Scientist: An arginine sits in a loop of our target, a nucleoside-diphosphate-sugar epimerase from Gammaproteobacteria, beside a patch of leucines. Here are the sequences.

Target: MDTALVHHVPRIIFTSSTSVYGNASGTLKEGAPRNPQTASGRVLKELEDWLHNLPGTSVDILRLAGLVGPSRHPGRFFAGKSAPDGQQGVNLVHLQDVIAAIELLLQAPKGGHIYNICAPKHPARGVFYPQMARELGLPAPVFADNPDGDTGKIIDGNRICYELGFEYQYPDPLVMPME

Starting minibinder: MKVIEVGKYIALLEEIKIKGKSFFPFYIAPKDDPDDLRILVINSRADYEDDDDDEEFWALWFEKSKEAVEKYLKSLN

Modelled complex:
């Protein structure tokens, strides 16, 4: 991408990631601090800042939660593994909902939005991942429960809904179409 | 670089690298003035670049994004 060409574009829609938030705990809205813990999260944070500061350009930033859908079935993510913190909620979004959010923003009269894009239901890891692995016929993962442990990161994806009337077609990871 | 044409508009599609991470922008412009870039839709693979098992998913994401851009371009005619 030629950075000079980007400086002349009046409207940009950018898919970022909830990885920009890092390992924060609790419910995270779009105003939450960004502290990425990965190389990709640091690149995305830097791009968010660079795009947001472009003069004369209106930028929409979509921070996507964990993407799932056909050909990216979450049953593979933990199959056959042992992991801690089965009590923590998942943060996932179906590809179709990401595409629908982009379509909504293409039609919006102006940009300048920052939105988390994440399904509003957050089933526990220890419930969700074993069920998804069994749907694929893979060895179910084993999660340790830690009822006194960290609740984990819960991404709040509701701002786009009440600001733009967006409706998640697949609000519950347990029943998303993965095949 | 690939080109989609719908009515008076085009979308230019090209995978690019920024700081070693892959992105696939869609550049939307009038057909008769391709340098007049109106909208840029940047889809990021940055979080997923190290996952070699997801190539079918990336192809699907690319095709669905292309369909969304085509639908938008049709709405402008």
């Amino acid at each position: 991408m030629d950075t000079a060409l980007v400086h002349h574009v009046p409207r940009i829609i950018f898919t970022s990631s909830t990885s920009v938030y890092g390992n924060a705990s609790g419910t995270l809205k779009e105003g939450a601090p960004r502290n990425p813990q990965t190389a990709s999260g640091r690149v995305l944070k830097e791009l968010e800042d660079w795009l947001h500061n472009l003069p004369g350009t209106s930028v929409d930033i979509l921070r996507l939660a964990g993407l799932v859908g056909p050909s990216r079935h979450p049953g593979r993510f933990f199959a056959g593994k042992s992991a801690p913190d089965g009590q923590q909620g998942v943060n996932l979004v179906h590809l179709q909902d990401v595409i629908a959010a982009i379509e909504l923003l293409l039609q919006a009269p102006k940009g300048g939005h920052i939105y988390n894009i994440c399904a509003p239901k957050h089933p526990a890891r220890g419930v969700f991942y074993p069920q998804m692995a069994r749907e694929l016929g893979l060895p179910a993962p084993v999660f340790a429960d830690n009822p006194d442990g960290d609740t984990g990161k819960i991404i709040d994806g509701n701002r786009i809904c009440y600001e733009l009337g967006f409706e998640y077609q697949y609000p519950d990871p347990l029943v998303m179409p993965m095949e | 670089m690939k080109v989609i044409e719908v009515g008076k508009y085009i979308a230019l599609l090209e995978e690019i690298k920024i700081k070693g991470k892959s992105f696939f922008p869609f550049y939307i412009a009038p057909k008769d003035d391709p340098d007049d870039l109106r909208i840029l839709v940047i889809n990021s693979r940055a979080d997923y670049e190290d996952d070699d098992d997801d190539e079918e998913f990336w192809a699907l994401w690319f095709e669905k994004s292309k369909e969304a851009v085509e639908k938008y371009l049709k709405s402008l005619n």

How does the binder meet that arginine?

Colleague: Every structure and outcome here is computed, and none is measured. The arginine, target R72, forms a salt bridge with binder D54 and touches binder Y48 and F57. The binder's first helix covers target L67, L95 and I99, while its fifth strand pairs with the target backbone at R11, I13 and T15.

Scientist: What does the binder swap I18Y do?

Colleague: It is predicted to bind worse. In the binder's third strand, I18 rests against target L47. The tyrosine finds no lasting partner and the binder docks differently, perhaps because the larger ring fits poorly there.

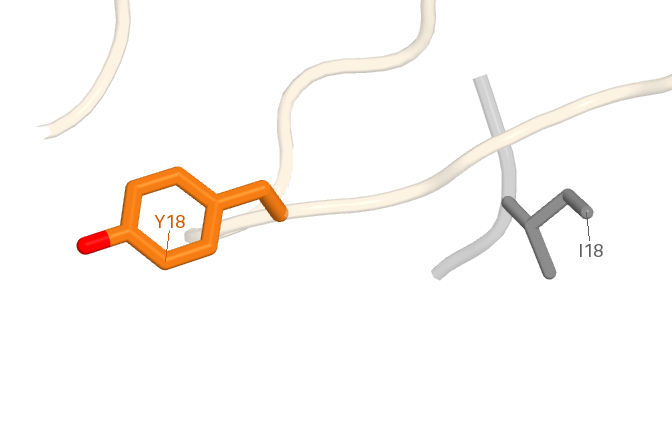
Close-up of I18Y, in a scheme where old side chains are gray, new ones orange and any target residues blue. In every panel, a dashed line is a polar contact in that particular model; some don't hold up in repeat predictions, and the text doesn't count them.

Scientist: And L37F/D54N/A68V?

Colleague: The modelled interface deteriorates. Binder loop residue 37 moves from target L5 and V9 to P10 and the R11 backbone. In the helix, neutral N54 trades the salt bridge with target R72 for a hydrogen bond to the S71 backbone, and V68 adds target I99 to its E103 contact. The pose also shifts, so no single swap can be blamed.

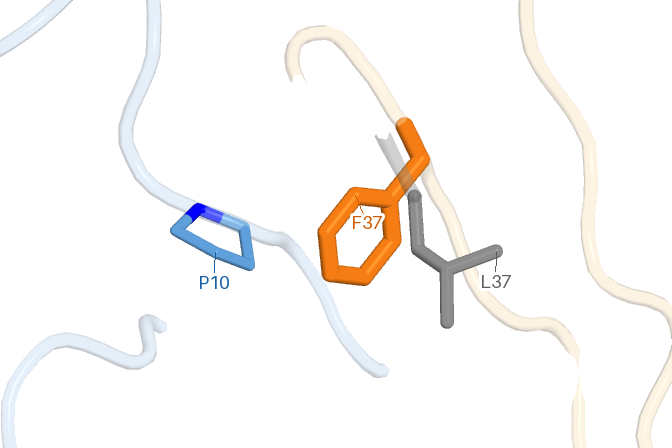
Close-up of L37F with target P10.

Scientist: How about A46D/L60F/A68Y?

Colleague: That scores below the baseline. Binder A46, in a loop, loses target L44, while in the helix L60 loses target P70 and L95, and A68 loses E103. The binder settles elsewhere. A charge beside a leucine could be responsible, as could the added rings.

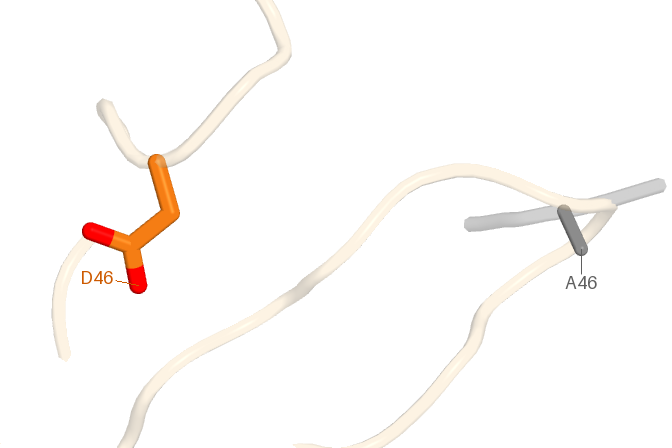
Close-up of A46D.

Scientist: What happens with Y27F/D47S/F57K?

Colleague: Binding is predicted to weaken sharply. Binder strand position 27 has no stable contact before or after. But loop residue D47 had hydrogen bonds to target S17, S19 and S40, and helix residue F57 lay against target L67, S71, R72 and L95. In the altered pose, neither replacement holds on. Lysine seems a poor match for leucines and an arginine, though this round cannot isolate it.

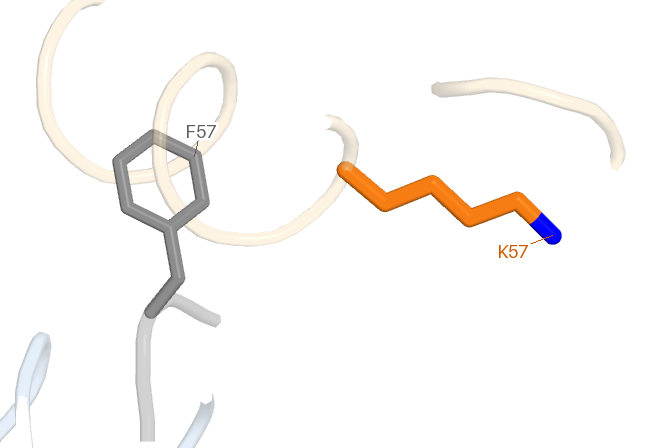
Close-up of F57K.

Scientist: And F57T alone?

Colleague: It is expected to hurt. Threonine keeps none of the ring's contacts, and the pose changes. I infer that the patch between target L67 and L95 needs a large nonpolar surface.

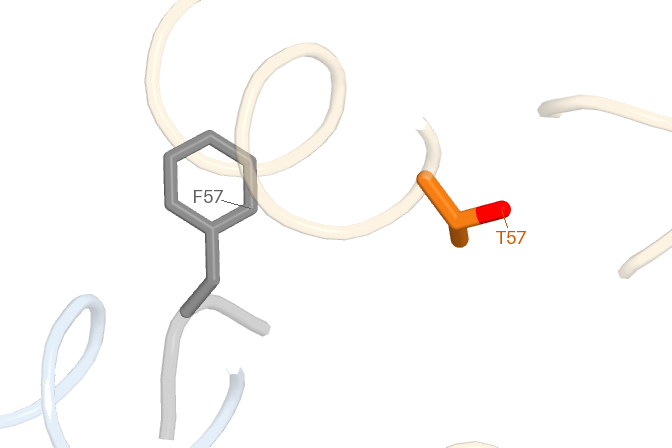
Close-up of F57T.

Scientist: What about K21L?

Colleague: This one is predicted to bind worse. From the binder's fourth strand, K21 lies along target A39, S40 and V43. Leucine loses those contacts as the binder repositions. Lysine's long, flexible chain may suit that helix surface, but the contacts don't say why leucine fails to stay.

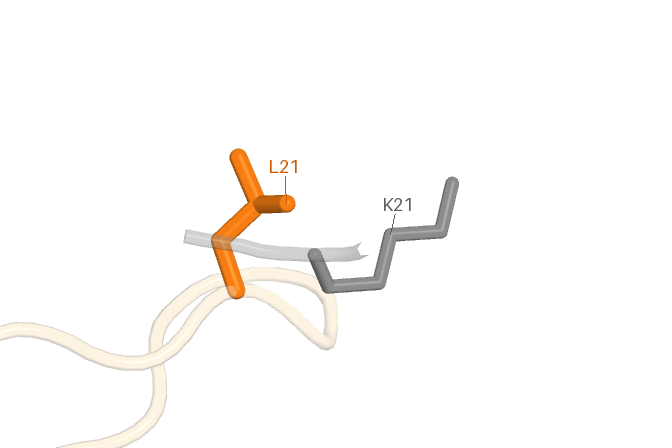
Close-up of K21L.

Scientist: What comes of L37V?

Colleague: The modelled interface improves, and this becomes the baseline. The shorter loop side chain gives up target L5 but keeps V9. Nearby, binder R38 gains a backbone hydrogen bond with target R11, and binder L40 reaches target V6. Less bulk may let the neighbouring strand settle against the target.

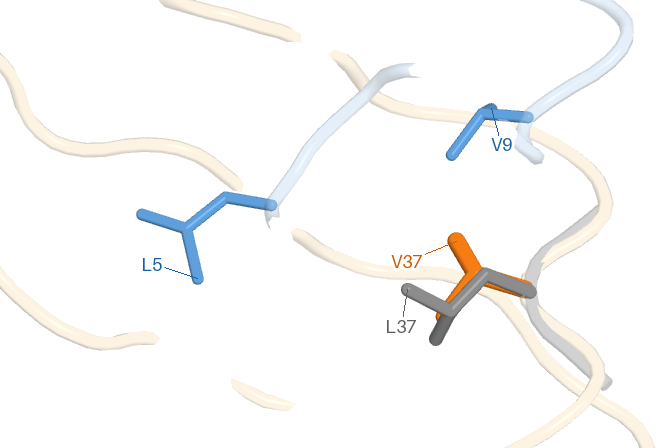
Close-up of L37V with target L5 and V9.

Scientist: On that baseline, what does K21V/I39V/D51F do?

Colleague: It scores about level, so the baseline stays. Binder V21 keeps target S40 and V43 but loses A39, and V39, in the pairing strand, keeps target R11 but loses L106. In a binder loop, F51 replaces a salt bridge to target R72 with ring contacts to R72 and F77. Binder D54 also loses its bridge, while W61 gains target T15 and V98. Gains and losses may cancel.

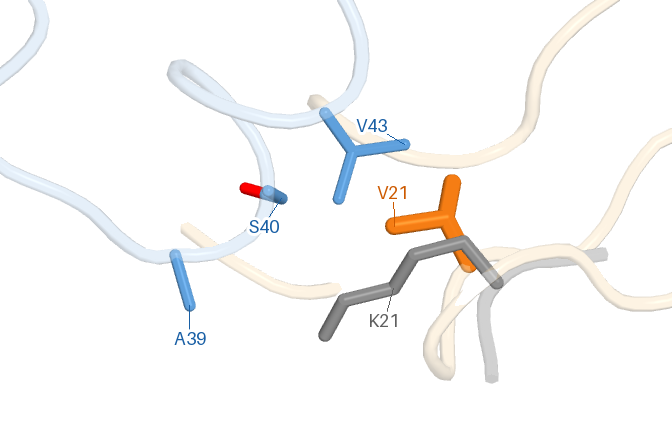
Close-up of K21V with target A39, S40 and V43.

Scientist: And I39R?

Colleague: It is predicted to weaken binding. Isoleucine touches target R11 and L106, whereas arginine keeps only L106, in a different pose. Repulsion from the positive R11 is a plausible cause.

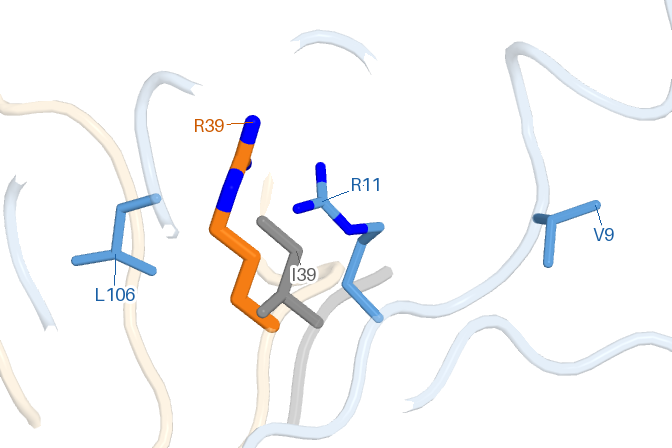
Close-up of I39R with target V9, R11 and L106.

Scientist: How does R38K fare?

Colleague: The prediction is essentially unchanged, and the swap is not kept. Binder R38 holds target R11 through its backbone, while lysine only grazes target V9, P10 and R11. That suggests the arginine side chain contributes little here.

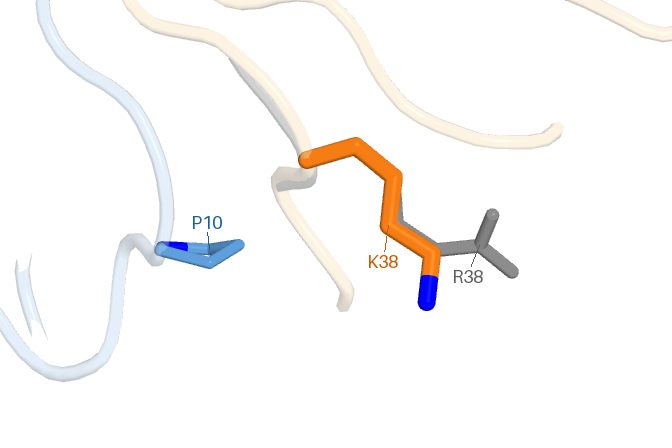
Close-up of R38K with target P10.

Scientist: What about L40F/D47W/Y48I?

Colleague: Together they score below the baseline. Binder F40 preserves leucine's contacts with target V6 and I12, and the strand pairing. W47 exchanges aspartate's serine hydrogen bonds for packing against target S17, L44, L64 and L67. I48 loses tyrosine's hold on target L67 and R72. The binder's loop looks the likelier source of the cost, though that isn't isolated.

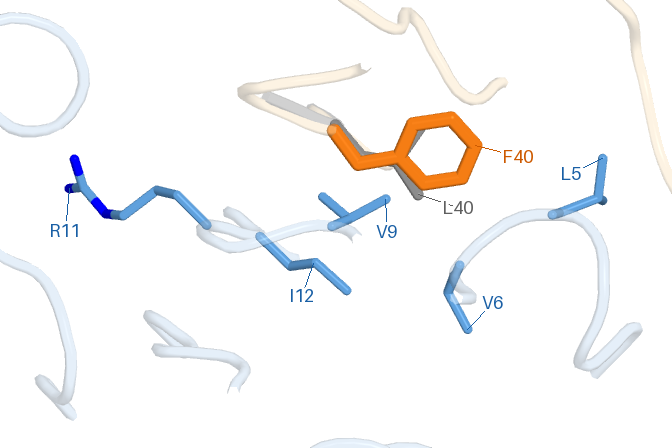
Close-up of L40F with target L5, V6, V9, R11 and I12.

Scientist: And Y48E/F57I/K64E?

Colleague: The modelled interface deteriorates badly. In a new pose, binder E48 leaves target L67 and R72 for a hydrogen bond to T18, contact with S19 and a salt bridge with K153. In the helix, I57 loses the leucine patch and E64 loses lysine's contact with target I99. The new polar contacts apparently cannot make up for this.

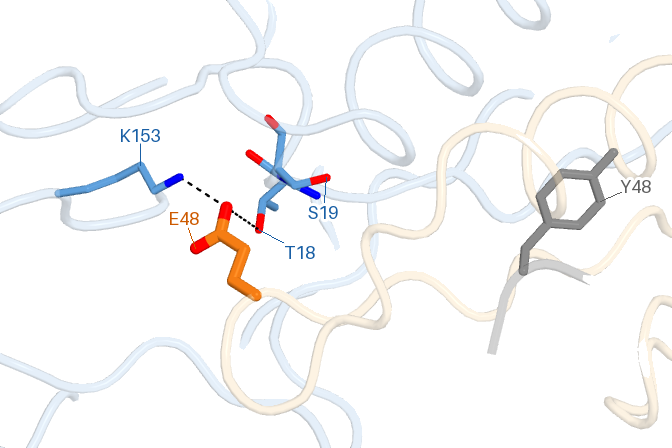
Close-up of Y48E with target T18, S19 and K153.

Scientist: What does K21E/E56F/A68G give?

Colleague: It is predicted to bind far worse. Binder E21 keeps target S40 and V43 but loses A39. In the helix, F56 still touches target S71, without glutamate's hydrogen bond, and G68 only brushes target I99 and E103. Target R72 also loses binder Y48 and D54. Glycine may loosen the helix, but the swaps cannot be separated.

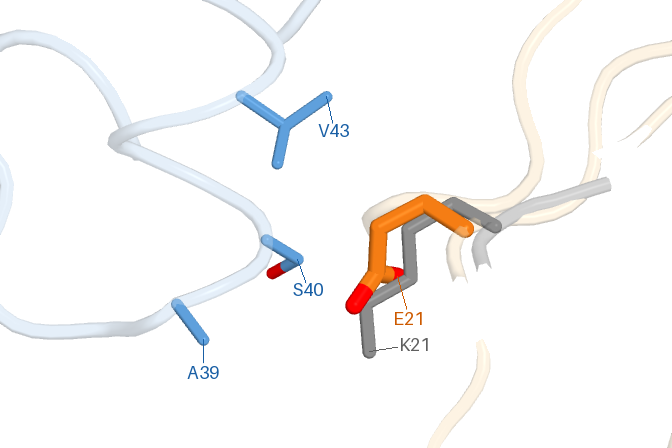
Close-up of K21E with target A39, S40 and V43.

Scientist: How about R38M/I39V/L40A?

Colleague: That is predicted to strengthen binding, and it becomes the baseline. All three sit in the binder's pairing strand. M38 loses the backbone bond to target R11, and V39 keeps target R11 and L106. A40 gives up target V6 and I12 but retains backbone bonds with R11 and I13. Elsewhere, binder Y27 gains a hydrogen bond to the target L5 backbone, and binder V41 reaches target L106. A slimmer strand may seat better, though no one swap earns the credit.

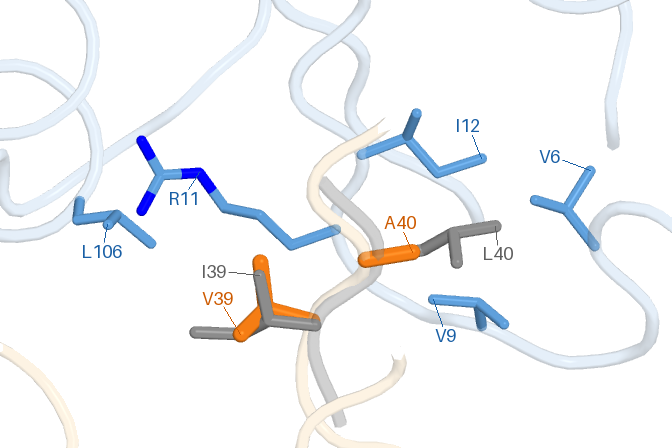
Close-up of L40A and I39V with target V6, V9, R11, I12 and L106.

Scientist: From there, what does W61L do?

Colleague: It is expected to hurt greatly. Tryptophan reaches from the binder's helix to target L64, L67 and L95. Leucine merely skims target L47, in a different pose. Being nonpolar seems insufficient without the ring's breadth.

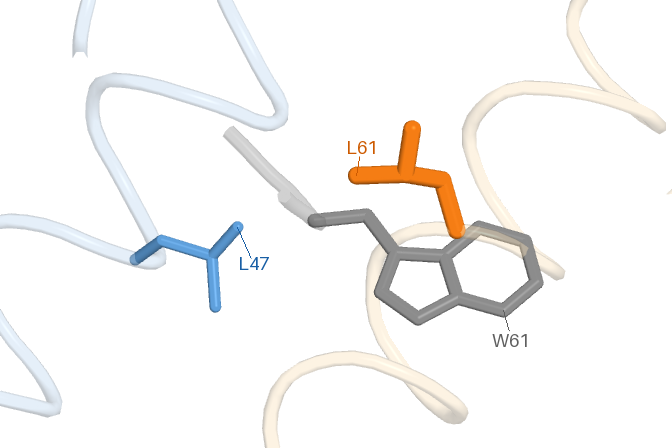
Close-up of W61L with target L47.

Scientist: And Y48E by itself?

Colleague: It scores far below the baseline. Tyrosine lies against target L67 and R72 and hydrogen bonds to the L67 backbone. Glutamate keeps none of that, and the binder docks differently. A negative charge might seem right beside an arginine, but the ring appears to matter more.

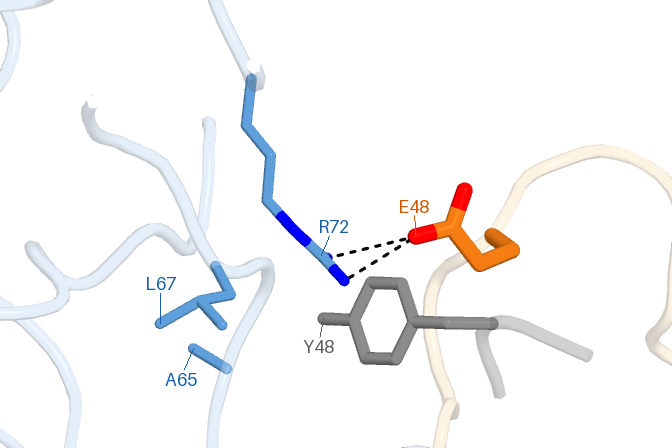
Close-up of Y48E with target A65, L67 and R72.

Scientist: Which design comes out best overall?

Colleague: The one carrying L37V/R38M/I39V/L40A. It is predicted to bind better than the start, with a confidently modelled interface.

Its sequence is: MKVIEVGKYIALLEEIKIKGKSFFPFYIAPKDDPDDVMVAVINSRADYEDDDDDEEFWALWFEKSKEAVEKYLKSLN

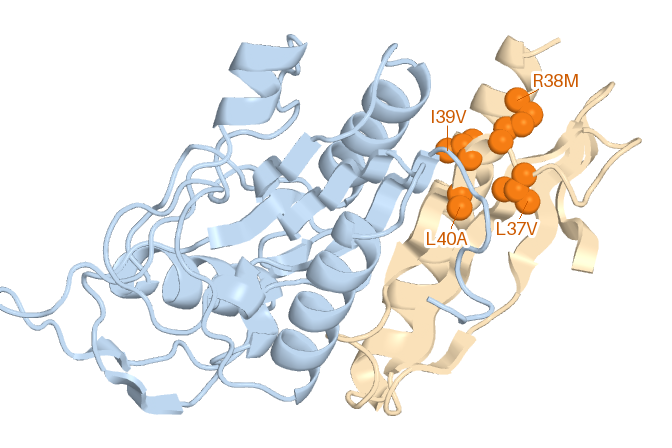
The whole final complex, with the target pale blue, the binder pale orange and side chains that differ from the start as orange spheres.

Scientist: So what does this target want from a binder?

Colleague: The predictions favor aromatic side chains at binder positions 48, 57 and 61, covering target L64, L67, L95 and R72. They also favor a strand that pairs with target R11, I13 and T15 through binder positions 40 and 42, with valine at 37 and, as a group, methionine, valine and alanine at 38 to 40. Binder I18 and K21 are worth keeping against the target helix that spans A39 to L47. Binder D47 near the target serines and D54 beside target R72 also persist, though neither is tested alone. The predictions argue against trading the three aromatics for smaller or charged residues, placing arginine at binder 39 beside target R11, or using tyrosine at binder 18 or leucine at 21.